The target is the bacterial protein PhnB.

Target sequence: MTTVNPYLSFNDNCEEAFNFYKSVFGGEFIQMVRFKDVPSEQAMPEGEGDKIMHVSLPIGQGTILMASDTPEASER

Starting nanobody, numbered sequentially along the chain rather than by an antibody scheme: EVQLVESGGGVVQPGGSLRLSCVASRIGFRLPLVAWYRQTPGNQRDWLATINFAGITIYADSVKGRFTVSRDNAKNTVYLQMNSLRPEDTALYYCRDLLYGYWGQGTLVTVSS

Structure prediction before any mutation:
Amino acid sequence: MTTVNPYLSFNDNCEEAFNFYKSVFGGEFIQMVRFKDVPSEQAMPEGEGDKIMHVSLPIGQGTILMASDTPEASER
Amino acid sequence: EVQLVESGGGVVQPGGSLRLSCVASRIGFRLPLVAWYRQTPGNQRDWLATINFAGITIYADSVKGRFTVSRDNAKNTVYLQMNSLRPEDTALYYCRDLLYGYWGQGTLVTVSS
Repeated sequence: MTTVNPYLSFNDNCEEAFNFYKSVFGGEFIQMVRFKDVPSEQAMPEGEGDKIMHVSLPIGQGTILMASDTPEASER
Repeated sequence: EVQLVESGGGVVQPGGSLRLSCVASRIGFRLPLVAWYRQTPGNQRDWLATINFAGITIYADSVKGRFTVSRDNAKNTVYLQMNSLRPEDTALYYCRDLLYGYWGQGTLVTVSS
């Protein structure tokens, strides 16, 4: 059986979108990982740490929908 | 179950470079969120860096600027490029899938003059 695992990119609204997808497909996230959840001593710029580094939502028939936000690179 | 496999470890002199590879044993496992760790004897594993499927990376301060994580999705492989190696970088290096928690068995890097 061929498994398709789409990957989506968002600017800053991945969490909102995936909460909506979860409500539609009725699953559980395998994992939702924010940039601040990665083990690091470094403070992230305000708001950047809350962005989604990875999320996976099974949506049926072996398909797993995956996504991330894109961090703002210009704040350095 | 999925087994991660590290390779590329070895002995290098201080200031040298080494490139480690991480692959999954199962065809079709895409390495969606991978972290590199290292461990010295008697200590816990230290996190070094994380890369997601899009190639976005975060590094520990101890290796930032010296280590680079990358991936080649066509080969389903994650790399750790280590430059300007120091004796304190001597360790067993692991990759880990953060989505399901799979570990590799590690590859040894020894930096010695």

All structures and binding outcomes described here were predicted by computation, and none was measured in an assay.

The first round made two edits in the binder's CDR2, N to F at position 52 and I to T at position 56. The calculation strongly disfavored the pair. N52 had hydrogen-bonded to the backbone of target M53 and packed against that residue, while I56 had rested on target F35 and P71. The variant had no reliable pose. Phenylalanine cannot replace an amide's hydrogen bond, but this round could not separate the two edits. The starting design remained the incumbent, the best design so far.

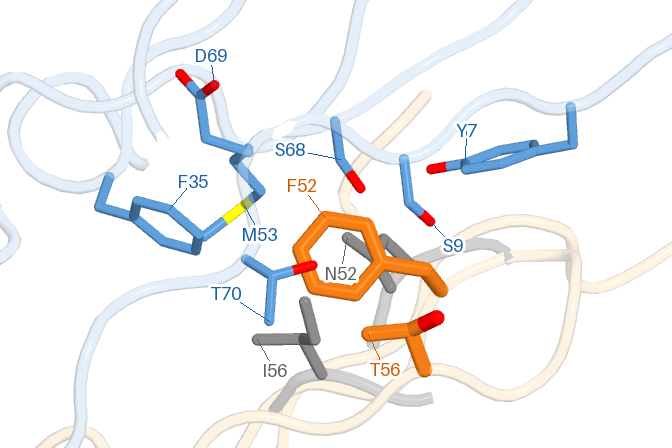
N to F at 52 and I to T at 56 near target F35 and M53, with old side chains in gray, new ones in orange and target residues in blue. Dashes in these pictures mark polar contacts in a single prediction; the text follows the consensus of the predictions, so the two can differ.

Round two changed N to G at position 52 alone, and was strongly disfavored. Glycine removed the side chain that had bonded to and packed on target M53, and no dependable pose emerged. This suggested that N52 helped anchor the loop.

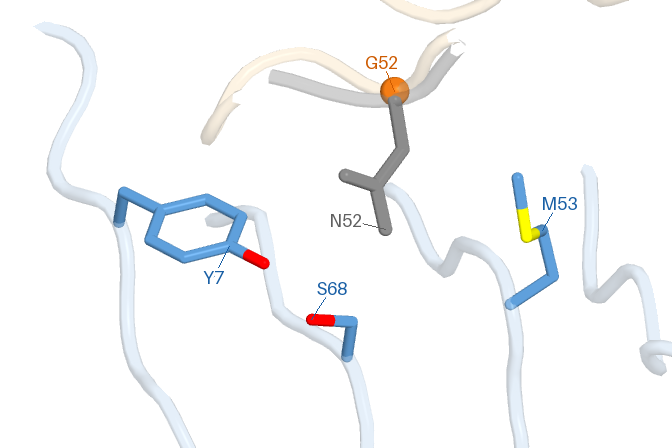
N to G at 52, with target Y7, M53 and S68.

Round three combined T to W at position 50 in CDR2 with L to D at position 98 in CDR3. The calculation disfavored it. Binder T50 had packed on target V38 and M53, and L98 had only grazed target Q31. The variant could not be placed with confidence. The bulky indole or the added charge may have been responsible.

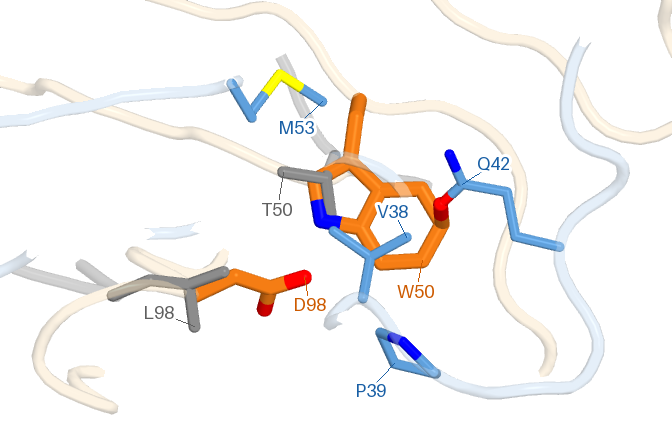
T to W at 50 and L to D at 98, with target V38, P39, Q42 and M53.

In round four, N to T at position 52 was strongly disfavored, and again the pose was uncertain. Threonine can form hydrogen bonds, but it is shorter than asparagine and branches close to the main chain. Bonding to the backbone of target M53 probably required the amide's reach and geometry as well as its polarity.

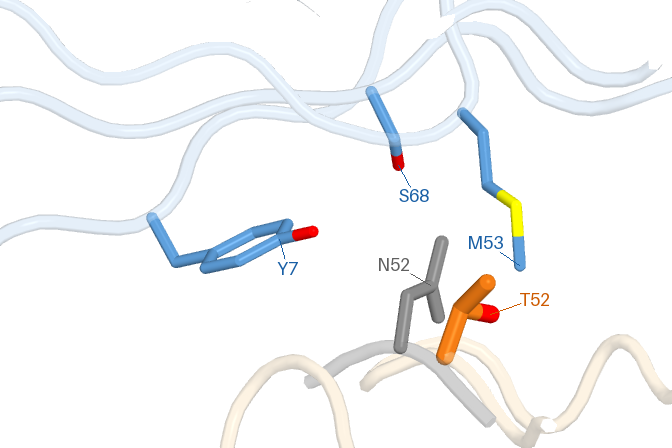
N to T at 52, with target Y7, M53 and S68.

Round five changed F to P at position 53 in CDR2, an edit the calculation strongly disfavored. Binder F53 had packed against target Y7, and without it no convincing pose was found. Proline both removes the aromatic ring and restricts the backbone, which may have disturbed the neighboring N52.

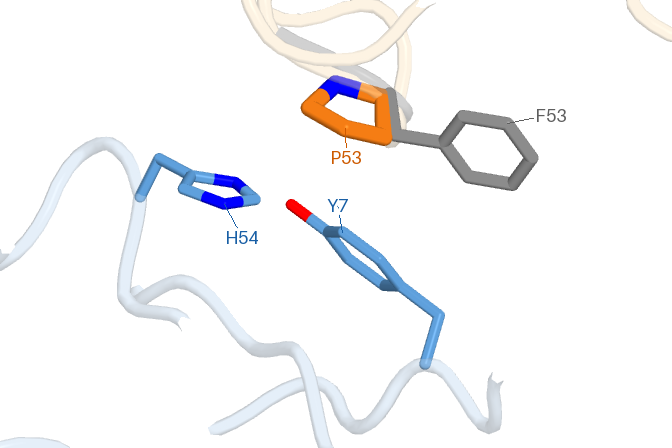
F to P at 53, with the variant laid onto the earlier design's pose beside target Y7 and H54.

Round six paired L to M at position 33 in CDR1 with Y to R at position 100 in CDR3. It was disfavored. Binder L33 had sat against target V33, M53 and H54, and Y100 against target I30. With a more flexible chain at one largely nonpolar contact and a charge at the other, the variant had no trustworthy pose. Either edit could have been the cause.

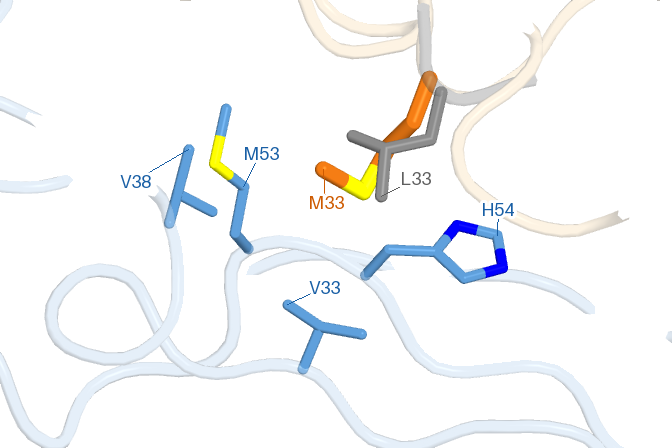
L to M at 33, with target V33, V38, M53 and H54.

Round seven made I to T at position 56 and I to F at position 58, both in CDR2. The calculation favored this variant, and it became the incumbent. T56 kept the isoleucine's contacts with target F35 and P71 and also packed on M53. F58 retained target F35, V38 and M53 and extended to M44. A flat aromatic ring plausibly suited this patch of nonpolar side chains, although the gain belonged to the pair. Since T56 was tolerated here, N52F looked the likelier source of trouble in round one.

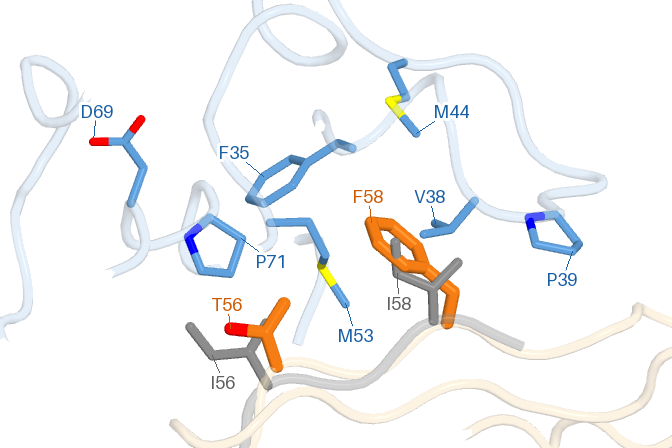
I to F at 58 and I to T at 56, with target F35, V38, M44, M53 and P71.

Round eight tried T to N at position 56 with L to Y at position 99 in CDR3, and was strongly disfavored. In the incumbent, T56 lay against target F35, M53 and P71, while L99 packed on target Q31 and H54 and made a backbone hydrogen bond to Q31. The variant yielded no reliable pose. Asparagine may have been too polar for its surroundings, or tyrosine too large.

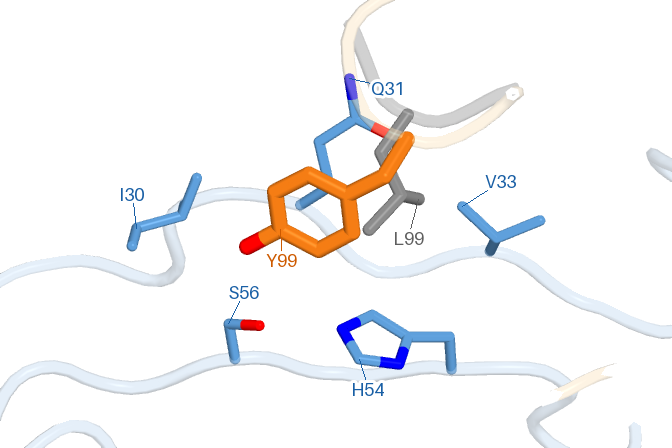
L to Y at 99, with the variant laid onto the earlier design's pose beside target I30, Q31, V33 and H54.

In round nine, R to I at position 30 in CDR1 left the calculation essentially indifferent. The arginine had made no consistent contact, and the isoleucine merely brushed target N5. Binder P32 gained packing on target H54, but this brought no clear advantage, and the incumbent stayed.

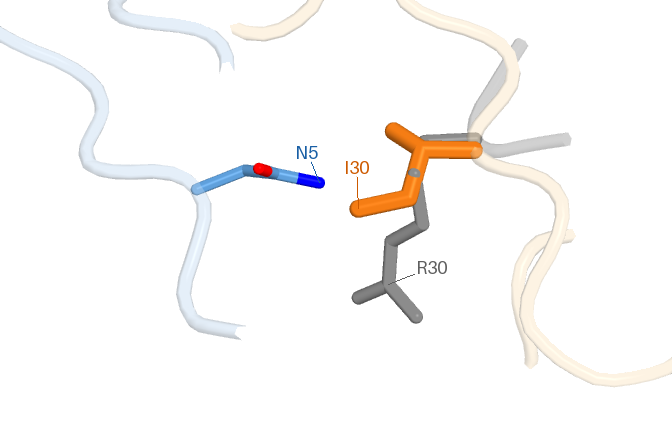
R to I at 30, with target N5.

Round ten changed T to L at position 50 and I to V at position 51 in CDR2. The result was strongly disfavored. L50 packed on target V38 and M53, which T50 only skimmed in the incumbent, and V51 lost the isoleucine's faint contact with M53. Binder P32 gained packing on target H54 and M66, and F58 on Q42, while T56 lost target M53. These contacts did not readily explain so large a setback, and they showed that added packing need not improve a prediction.

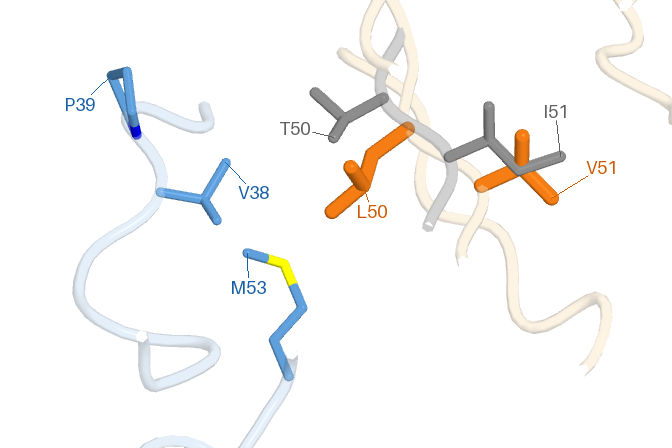
T to L at 50 and I to V at 51, with target V38, P39 and M53.

The calculation disfavored the edit of round eleven, F to S at position 58. Where the ring had covered target F35, V38, M44 and M53, serine made only glancing contact with P39. Binder T56 also lost target M53. A new backbone hydrogen bond from binder Y59 to target Q42 apparently could not repay the lost nonpolar packing.

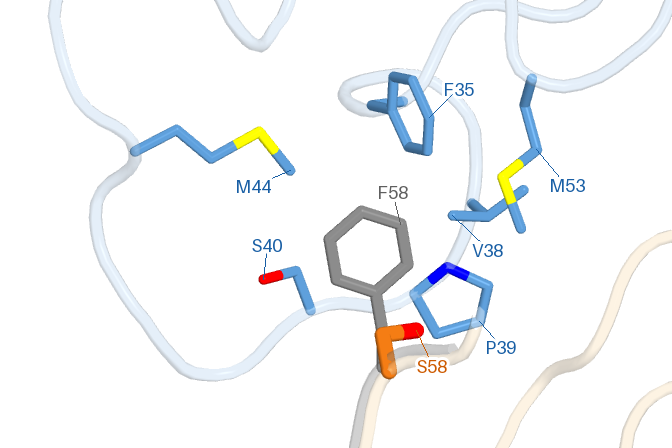
F to S at 58, with target F35, V38, P39, M44 and M53.

Round twelve combined T to Y at position 50 with N to F at position 52, and was disfavored. The binder adopted a different pose, in which Y50 hydrogen-bonded to target S40 and F52 packed on target F35 and P71. The light contacts of T50 and the bond from N52 to the backbone of target M53 were gone. The two rings seemed to find partners only at the expense of the original arrangement.

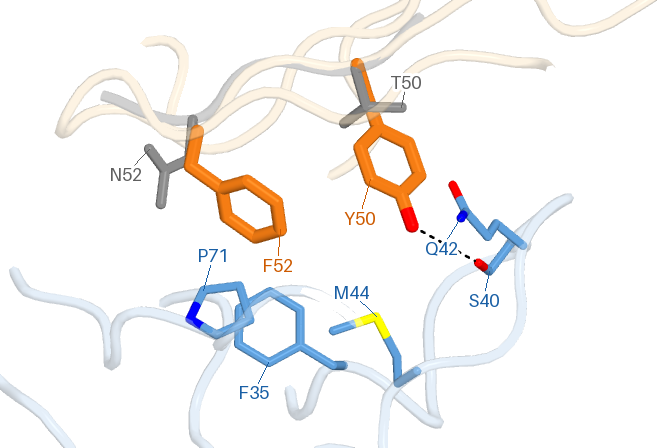
N to F at 52 and T to Y at 50, with the old binder laid onto the new pose beside target F35, S40 and P71.

Round thirteen made P to L at position 32 in CDR1 and Y to G at position 100 in CDR3. This pair was favored and was carried forward in the new incumbent. P32 had only just reached target H54, whereas the longer leucine packed on both H54 and M66. G100 gave up the tyrosine's contact with target I30, and binder T56 lost target F35. The leucine's packing was a plausible source of the gain, though neither edit was tested alone. The contact with target I30 was evidently dispensable in this combination.

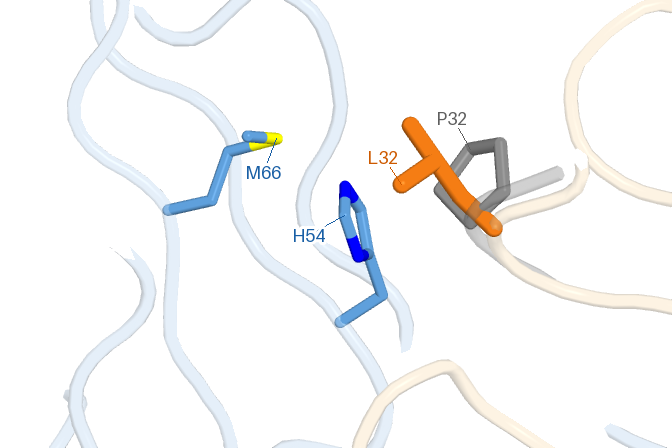
P to L at 32, with target H54 and M66.

In round fourteen, F to W at position 58 was strongly disfavored. Tryptophan kept target F35 and M53 but lost V38 and M44. Binder T56 lost target M53, and the framework lost the packing of W47 and a backbone hydrogen bond from D61, both with target E41. Read alongside the serine result, this suggested that the site needed a ring of a particular size and shape, and that the larger indole unsettled its neighbors.

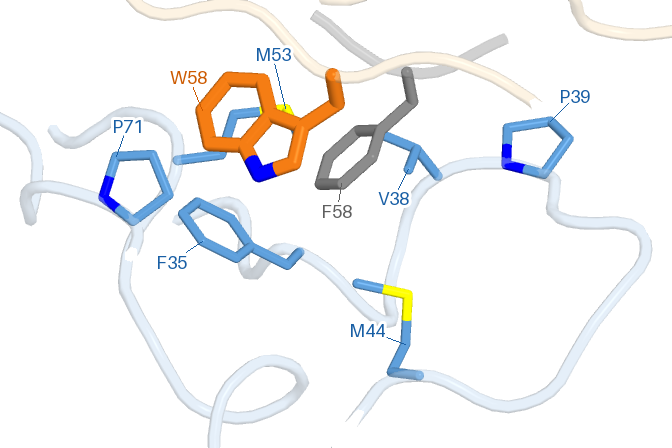
F to W at 58, with target F35, V38, M44 and M53.

Round fifteen changed L to N at position 98 in CDR3. The calculation favored it, and the variant took over as incumbent. L98 had by then been packing on target V38, whereas N98 made no lasting contact. The gains appeared elsewhere: framework W47 gave up target E41 and packed on V38, binder T56 regained target F35, and binder R30 hydrogen-bonded to the backbone of target N5. Removing the leucine may have let the rest of the binder settle more comfortably.

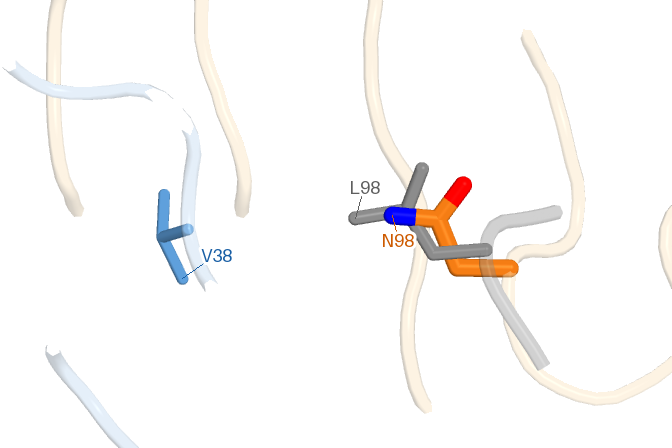
L to N at 98, with target V38.

Round sixteen paired R to K at position 30 with F to N at position 58, and the calculation strongly disfavored the combination. K30 did not keep the arginine's bond to target N5. N58 left the nonpolar patch and only grazed target P39 and S40. The pose shifted, and binder W47, T56 and D61 lost their contacts with target V38, M53 and Q42, respectively. The earlier results at 58 made the missing ring the likelier cause, though lysine may have contributed.

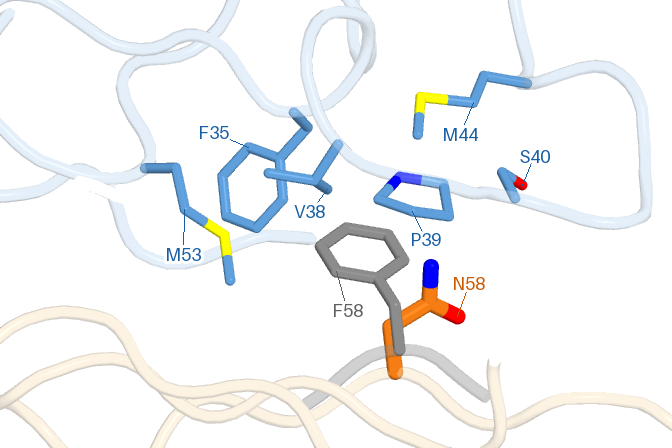
F to N at 58, with target F35, V38, P39, S40, M44 and M53.

Round seventeen tried L to N at position 33 with Y to K at position 59 in CDR2. It was strongly disfavored. Binder L33 had packed between target V33 and M53, while Y59 had scarcely met target S40. No confident placement of the variant emerged. A polar amide against two nonpolar side chains was a plausible liability, but the lysine's effect could not be separated from it.

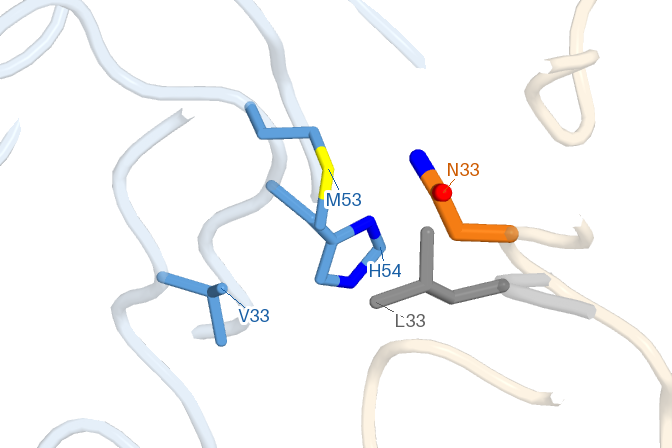
L to N at 33, with target V33, M53 and H54.

The best design overall was the incumbent from round fifteen. It carried P to L at 32, I to T at 56, I to F at 58, L to N at 98 and Y to G at 100. The calculation strongly favored it over the start, and its interface was predicted with confidence.

Final sequence: EVQLVESGGGVVQPGGSLRLSCVASRIGFRLLLVAWYRQTPGNQRDWLATINFAGTTFYADSVKGRFTVSRDNAKNTVYLQMNSLRPEDTALYYCRDNLGGYWGQGTLVTVSS

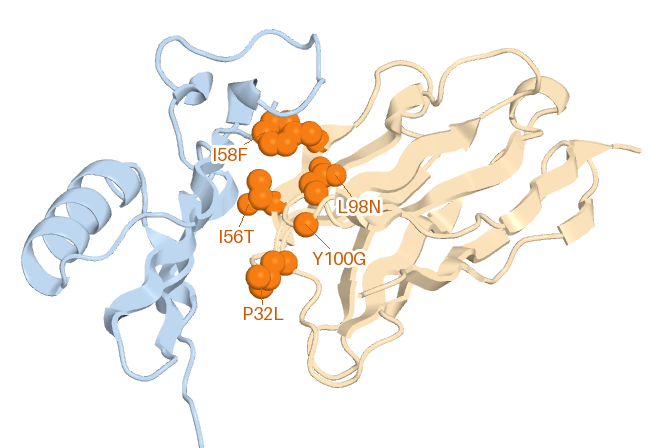
The final complex, with the target in pale blue, the binder in pale orange and the side chains that differ from the start as orange spheres.

The predictions favored a binder organized around target M53 and the nonpolar surface beside it. Asparagine at binder position 52 supplied the hydrogen bond to that residue's backbone. Phenylalanine at 58 covered target F35, V38, M44 and M53, supported by a compact threonine at 56, and the aromatic ring at binder position 53 met target Y7. Leucines suited the adjoining surface: binder L32 lay on target H54 and M66, L33 on V33 and M53, and L99 on Q31 and H54. Framework W47 covered target V38, P39 and S40. Further hydrogen bonds ran from binder D61 and K64 to target Q42, and from R30 to the backbone of target N5, although position 30 had tolerated isoleucine earlier.

The calculation disfavored every tested replacement of binder N52, proline at 53, and either small polar residues or tryptophan at 58. Larger residues at 50 and replacements at 33 and 99 also fared poorly, though only in paired edits, so those warnings were less certain. Positions 98 and 100 needed no direct contact with the target. What the predictions favored was a well-placed backbone hydrogen bond surrounded by nonpolar side chains sized to fit.